The surface this nanobody covers belongs to an ArsR family DNA-binding transcriptional regulator from Actinomycetes, and consists of helices from both ends of the target sequence together with a loop-like tail. Every structure and outcome here comes from computer prediction, so effects on binding are plausible guesses rather than measurements.

Target sequence: MTADRAFDALADEVRREILSVLARHGECSAGDIAAKVGRVGRTTVSSHLRVLRTSGVVAERKAGRNRYYSLDSAGPARDALTFLQELFQSSLTELKTTAETTPAEPLPKHSGKAG

Starting nanobody: QVQLVESGGGLVQAGDSLRLSCAASGRTFSRDLGGWFRQALGKEREFVAVISGSGSGTYYTDSVKGRFTISRDNAKNTVYLQMNSLKPEDTAVYYCARLDPSFVLYATRPEYYDYWGQGTQVTVSS

Computed backbone of the complex, before any changes:
Amino acid sequence: MTADRAFDALADEVRREILSVLARHGECSAGDIAAKVGRVGRTTVSSHLRVLRTSGVVAERKAGRNRYYSLDSAGPARDALTFLQELFQSSLTELKTTAETTPAEPLPKHSGKAG
Amino acid sequence: QVQLVESGGGLVQAGDSLRLSCAASGRTFSRDLGGWFRQALGKEREFVAVISGSGSGTYYTDSVKGRFTISRDNAKNTVYLQMNSLKPEDTAVYYCARLDPSFVLYATRPEYYDYWGQGTQVTVSS
């Protein structure tokens, strides 16, 4: 049902930074997240948080006028988060090498080039 | 020449088990992720399961969690899918595939997989 949406939600670099902020600092407002990510504005962060919330990766808590966000450790995206965390933790050297050689926005496999 | 060959498909009744195998030849895939996809008649190919190169990480589509188990044996260059408690809705052609680890974030997206098997039919009668 939601597996592809959760996994796709984790594929964006800015969304991964947001998740890193939430993992490190716990519950944060959108303003707190924007300040910590630093390279995108609050409106952009809010749009990404909507995607993360809709996909089940992030939970939202309303307190009056304020909205706070946290990782949804029991949500529908829990298995996707666990899979990625295990891969990154167990292959840090390979991840570093991959990041240095992989385009920032990879395209689907190039048309006209076989494996 | 690289080949992936699936085996183990067949006709079974609801509740039965099957074990699919995907043997690779032509190169070693011990670093690549192994994936299973399926395509029911009239439907698009959909993600079923994926396993990391080491075998330590696995991920499944929701409809098969608790029933299917993906595994691999790198000494045999082979990826497996153990399918328990089969249901008629599991009826499909099952394809194995391999993904370069640099594309791990796209593991549920078939368009990123470089190598594909020919498919094996699994039919589950009620």

Residues are numbered sequentially along each chain, not by an antibody scheme. Substitutions are always in the binder, and each trial is compared with the reference, the best design so far.

Q: The starting design has no reliable pose, so its contacts are unknown. What happens with Gly57Ala + Phe103Tyr + Leu105Phe, the first in CDR2 and the others in CDR3?

A: The modelled interface improves, and this becomes the reference. Ala57 rests on the target's Phe83 and Glu86, Tyr103 on its Pro106 and Lys109, and Phe105 on its Leu10, Arg16 and Leu84. Added nonpolar surface probably helps settle the pose, though the credit cannot be divided.

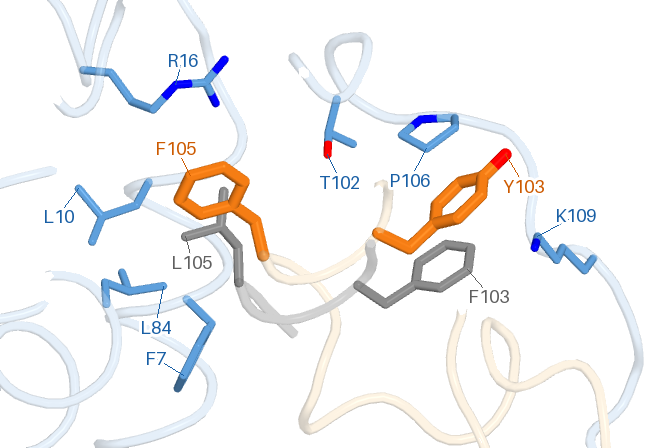
Leu105Phe and Phe103Tyr near target Leu10, Arg16, Leu84 and Pro106, with old side chains gray, new ones orange and target residues blue. Each close-up shows one of several predicted models, with close polar atoms joined by dashes; the text follows the consensus of the predictions, so the two can differ.

Q: In CDR3, Pro101 makes no lasting contact, while the backbone of Ser102 hydrogen-bonds to target Thr102. How does Pro101Met + Ser102Arg fare?

A: It scores above the reference and replaces it. Met101 reaches target Leu87 and Phe88, and Arg102 keeps the backbone bond. Covering those hydrophobic residues plausibly outweighs the loss of two contacts with target Lys109, from the binder's Tyr103 and Asp114.

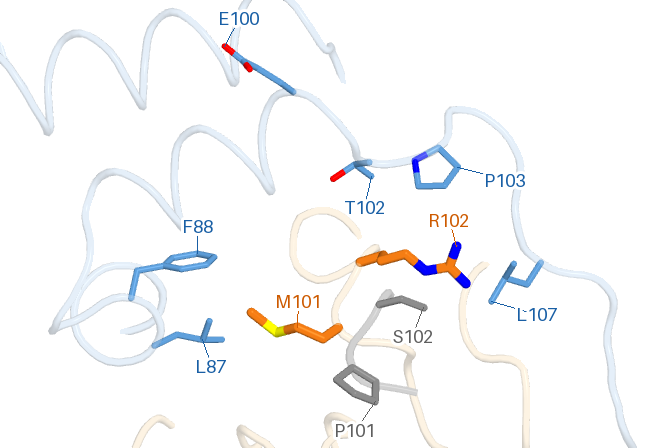
Pro101Met and Ser102Arg with target Leu87, Phe88 and Thr102.

Q: Late in CDR3, the backbone of Tyr113 bonds to target Lys109, and Tyr115 lies against target His110. What does Tyr113Phe + Tyr115Arg do?

A: It is predicted to weaken binding, so the reference stays. Neither new residue holds a contact. Arginine may be unwelcome beside the lysine-rich tail.

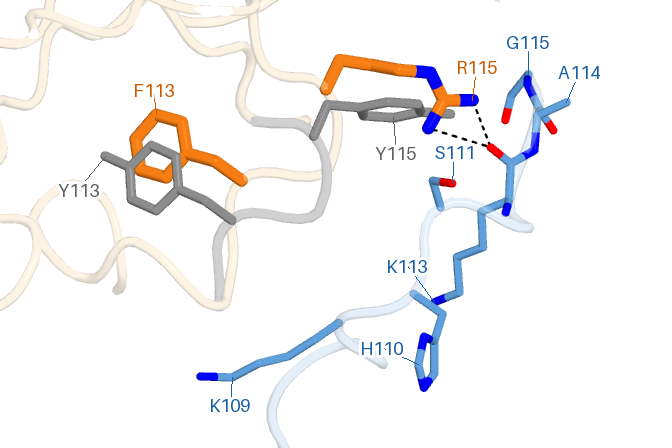
Tyr113Phe and Tyr115Arg with target Lys109, His110 and Lys113.

Q: Ser52 in CDR2 grazes target Phe83 and Leu87. Tyr103 now lies along target Pro103, Glu105, Pro106 and Leu107, hydrogen-bonding to the Glu105 backbone. What about Ser52Ala + Tyr103His?

A: The modelled interface deteriorates. Ala52 behaves much as serine did, but His103 only brushes target Thr102. The smaller, more polar ring is the likelier cause, since prolines pack well against a broad aromatic face.

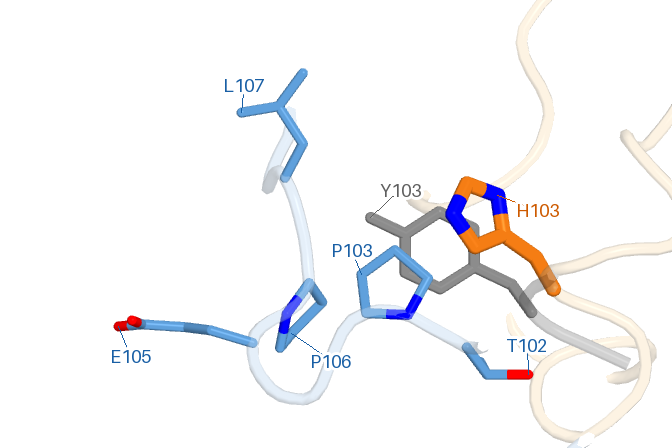
Tyr103His beside target Pro103, Glu105, Pro106 and Leu107.

Q: Met101 covers target Leu87 and Phe88, while Phe105 sits among target Leu10, Arg16, Leu19, Leu84, Thr98 and Ala99. Where does Met101Glu + Phe105Leu land?

A: It scores far below the reference. Glu101 makes no stable contact, and Leu105 keeps only Arg16 and Leu84. The binder's Tyr106 also loses hydrogen bonds to target Ala11 and Arg16. A charge probably suits the oily patch poorly, and leucine seems to underfill the pocket.

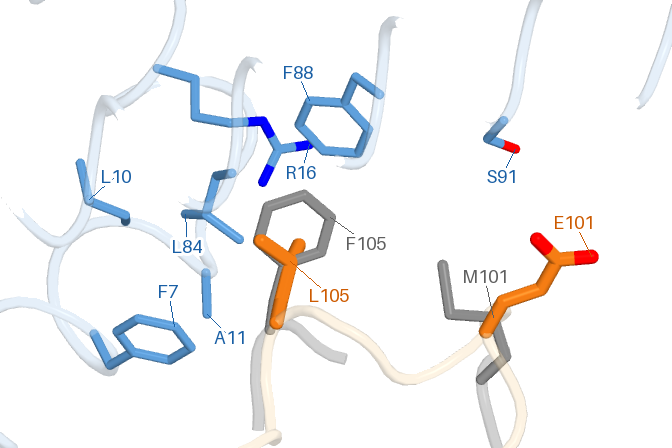
Met101Glu and Phe105Leu with target Leu10, Arg16, Leu84 and Phe88.

Q: Phe105 occupies that pocket, and Glu111 in CDR3 skims target Pro106 and Lys109. What follows from Phe105Glu + Glu111Gln?

A: The pair is predicted to impair binding severely, and no reliable pose remains. Although target Arg16 offers a countercharge, burying a carboxylate among leucines is probably too costly.

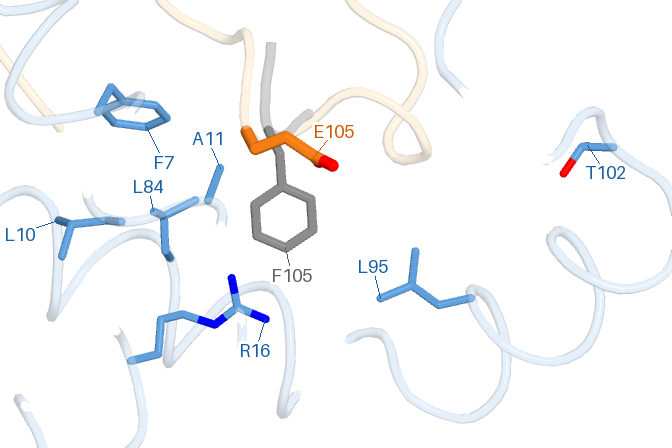
Phe105Glu with target Leu10, Arg16 and Leu84.

Q: Thr108 in CDR3 packs against target Asp4 and Phe7, Glu111 skims the tail, and Tyr115 meets target His110. How about Thr108Arg + Glu111Tyr + Tyr115Thr?

A: The modelled interface deteriorates sharply. Arg108 forms a salt bridge with Asp4 and still touches Phe7, but the other two find no partner, and the pose shifts. The binder's Tyr103, Phe105 and Tyr106 each lose a contact, which one new ion pair apparently cannot offset.

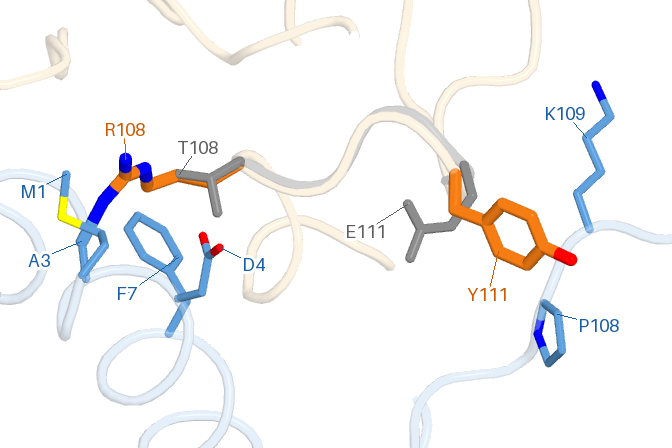
Thr108Arg and Glu111Tyr near target Asp4, Phe7 and Lys109, with the old binder laid onto the new pose.

Q: Tyr103 lines the target's proline-rich stretch, and Tyr115 leans on its His110. What comes of Tyr103Asn + Tyr115Asn?

A: This is predicted to be deleterious. Neither asparagine keeps a contact, presumably because a short amide lacks the reach and flat surface of tyrosine.

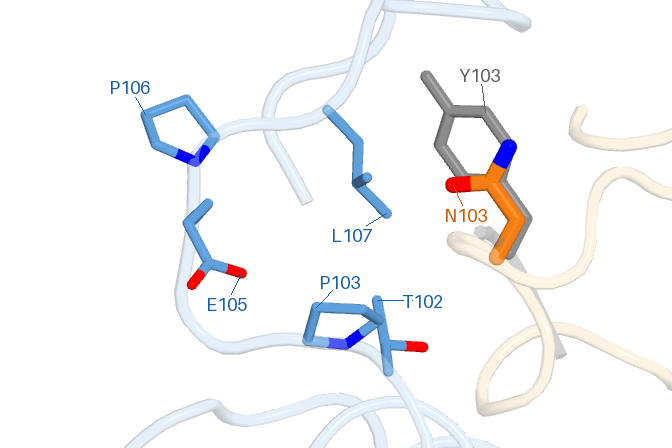
Tyr103Asn beside target Pro103, Glu105, Pro106 and Leu107.

Q: Arg31 in CDR1 has no consistent partner, and Ala107 in CDR3 just reaches target Phe7. What is the effect of Arg31Lys + Ala107Val?

A: It is predicted to strengthen binding and becomes the reference. Val107 packs against both Phe7 and Phe83 of the target, and the binder's Tyr59 gains contact with target Asp4. Lys31 stays uninvolved, so valine filling space between the two rings is the likelier explanation.

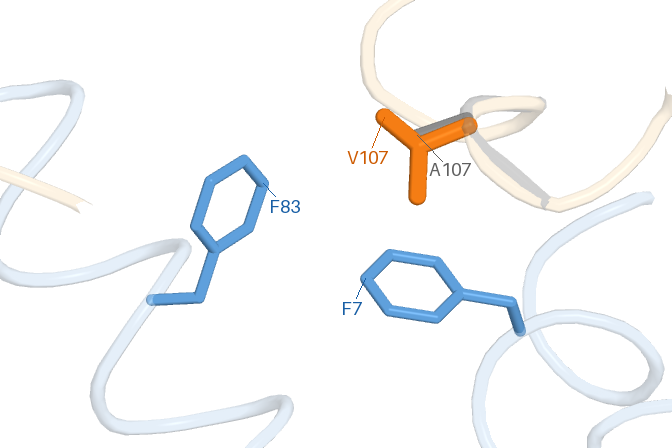
Ala107Val with target Phe7 and Phe83.

Q: Tyr103 bonds to the backbone of target Glu105, while Glu111 skims target Pro106 and Lys109. How does Tyr103Phe + Glu111Gly compare?

A: It scores below the reference. Phe103 retains target Pro103 and Leu107 but loses Glu105 and Pro106, and Gly111 only brushes the tail. The tyrosine hydroxyl may hold that stretch in place, though glycine could also loosen CDR3.

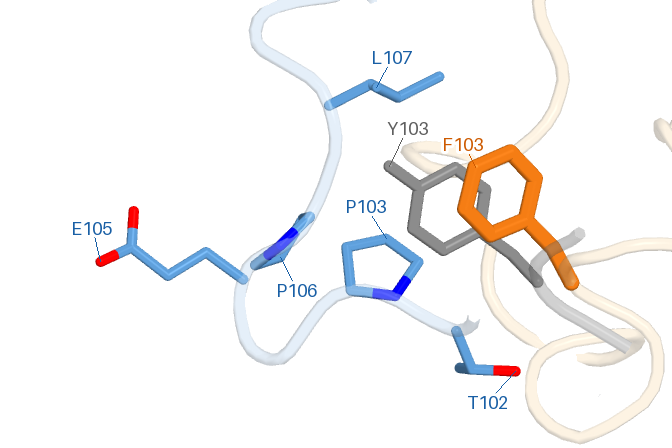
Tyr103Phe beside target Pro103, Glu105, Pro106 and Leu107.

Q: In CDR2, Ser56 grazes target Glu86 and Gln89, and Tyr59 hydrogen-bonds to target Asp4 while packing against Phe7, Asp79, Ala80 and Phe83. Tyr103 still lines the tail. What of Ser56Asp + Tyr59Phe + Tyr103Phe?

A: The combination is predicted to impair binding. Phe59 keeps most of the packing but trades Asp4 for target Ala3, and Phe103 again lacks the Glu105 bond. Both missing hydroxyls may matter, as may placing Asp56 near the like-charged Glu86.

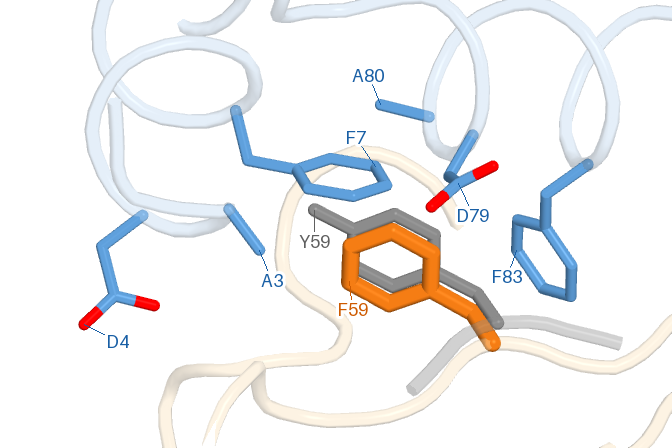
Tyr59Phe with target Asp4, Phe7, Asp79 and Phe83.

Q: Ser52 lightly touches target Leu87, and Tyr112 in CDR3 rests on target Pro106. What happens with Ser52Phe + Tyr112Trp?

A: The modelled interface deteriorates badly, leaving no dependable pose. Either larger side chain might crowd its surroundings, but there are no contacts to say which.

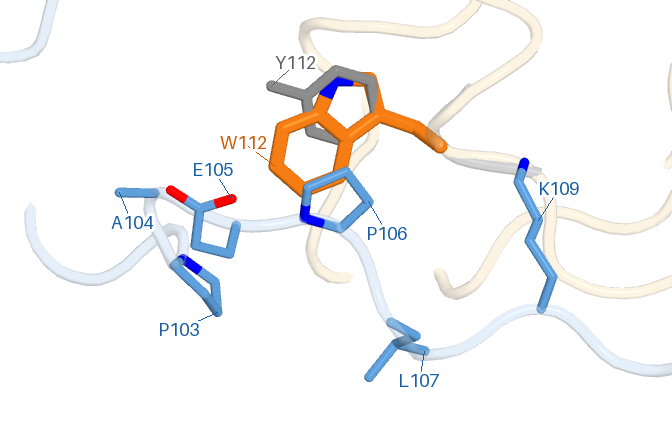
Tyr112Trp near target Pro106 and Lys109, with the variant laid onto the earlier design's pose.

Q: Phe105 sits in its leucine-lined pocket, and the backbone of Pro110 in CDR3 bonds to target Lys109. How does Phe105Met + Pro110Gln do?

A: It scores well below the reference. Met105 keeps target Leu10, Arg16 and Leu84 and adds Leu95, but loses Leu19, Thr98 and Ala99. Gln110 has no stable contact. Both substitutions trade a rigid shape for a flexible one, which may be the cost.

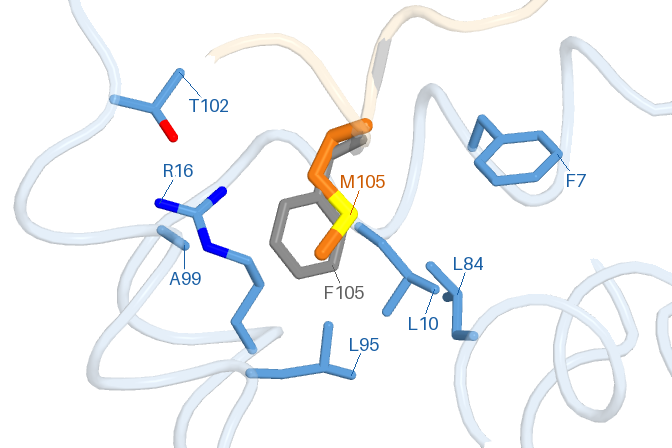
Phe105Met with target Leu10, Arg16, Leu84 and Leu95.

Q: In CDR3, Arg98 grazes target Leu107, while Tyr112 and Tyr115 rest on target Pro106 and His110. What does Arg98Tyr + Tyr112Lys + Tyr115Gln bring?

A: It is predicted to weaken binding greatly. None of the three holds a contact, the pose moves, and the binder's Tyr59 and Tyr103 lose their hydrogen bonds. Removing two rings probably releases the tail.

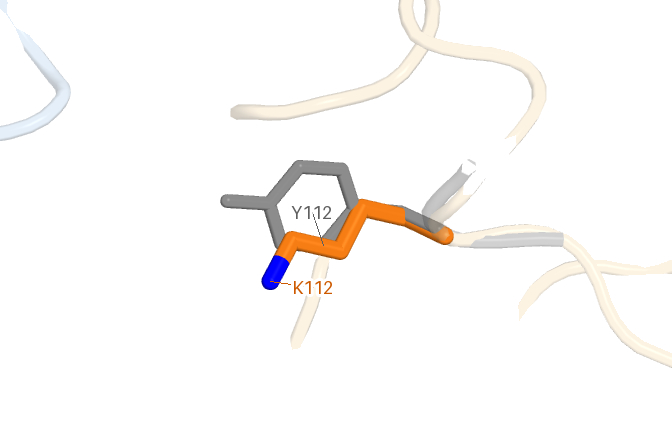
Tyr112Lys with the old binder laid onto the new pose, and no target residue close enough to be drawn.

Q: Ser52 borders target Leu87, the backbone of Arg102 bonds to target Thr102, and Tyr115 meets target His110. And Ser52Phe + Arg102Phe + Tyr115Gln?

A: This is predicted to be strongly deleterious, with no trustworthy pose. Both designs carrying Phe52 lose their pose, which suggests limited room there, although neither isolates it.

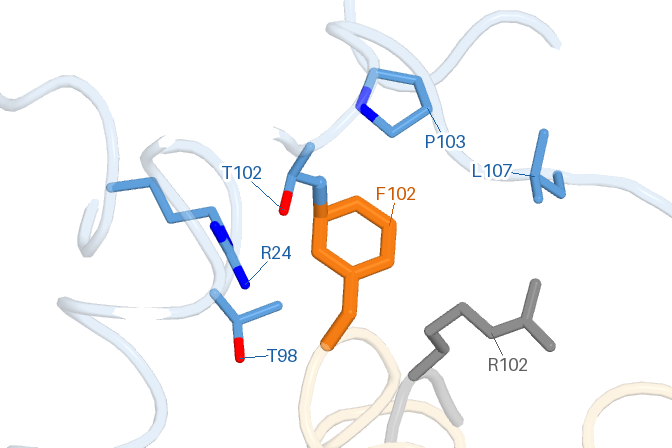
Arg102Phe near target Thr98, Thr102 and Pro103.

Q: Tyr103 and Pro110 hydrogen-bond to target Glu105 and Lys109, respectively. What results from Tyr103Thr + Pro110Ala?

A: The modelled interface deteriorates markedly. Both positions lose their contacts and the pose shifts, taking contacts from the binder's Phe105 and Tyr106 too. Threonine is probably too short to stand in for tyrosine, and alanine may relax the loop.

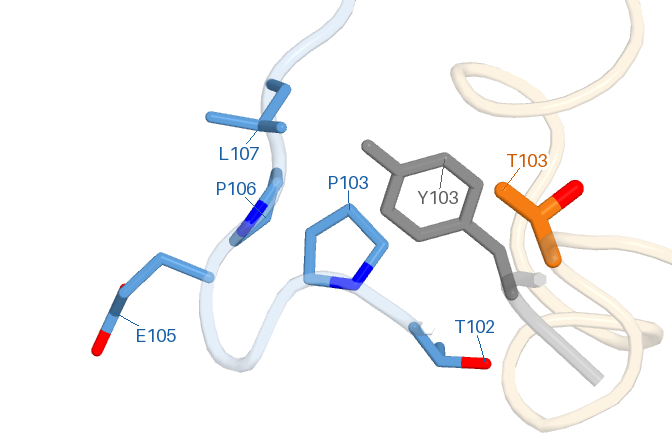
Tyr103Thr beside target Pro103, Glu105, Pro106 and Leu107.

The best design overall carries Arg31Lys + Gly57Ala + Pro101Met + Ser102Arg + Phe103Tyr + Leu105Phe + Ala107Val. It scores far above the start, with a confidently predicted interface.

Final nanobody: QVQLVESGGGLVQAGDSLRLSCAASGRTFSKDLGGWFRQALGKEREFVAVISGSGSATYYTDSVKGRFTISRDNAKNTVYLQMNSLKPEDTAVYYCARLDMRYVFYVTRPEYYDYWGQGTQVTVSS

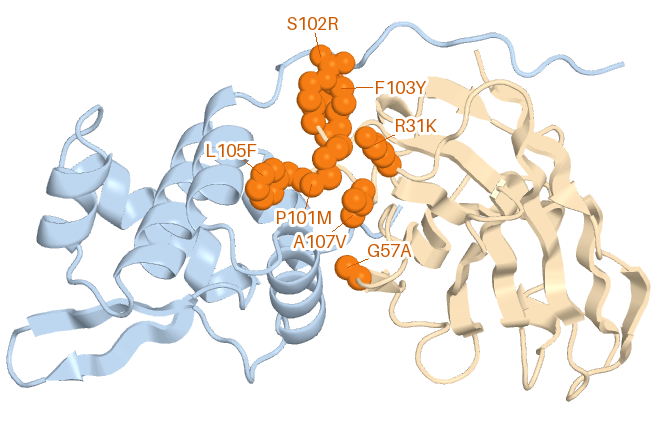
The final complex, with the target pale blue, the binder pale orange and side chains that differ from the start as orange spheres.

What does this target want from a binder? Since substitutions always came in groups, preferences at single positions are inferences. On the helices, the predictions favor hydrophobic side chains: Phe105 in the pocket lined by target Leu10, Leu19 and Leu84, Met101 and Val104 over target Leu87 and Phe88, and Val107 against target Phe7 and Phe83, with a small Ala57 also on Phe83. Polar contacts border this core, joining binder Tyr59 to target Asp4, Tyr106 to Ala11 and Arg16, Arg109 to Asp8, and framework Lys65 to Asp79.

Along the tail, they favor binder Tyr103 with both ring and hydroxyl, supported by Pro110, Tyr112 and Tyr115. They disfavor acidic residues at binder positions 101 and 105, leucine or methionine at 105, bulk at 52, and trading the tail-facing tyrosines for smaller or charged side chains.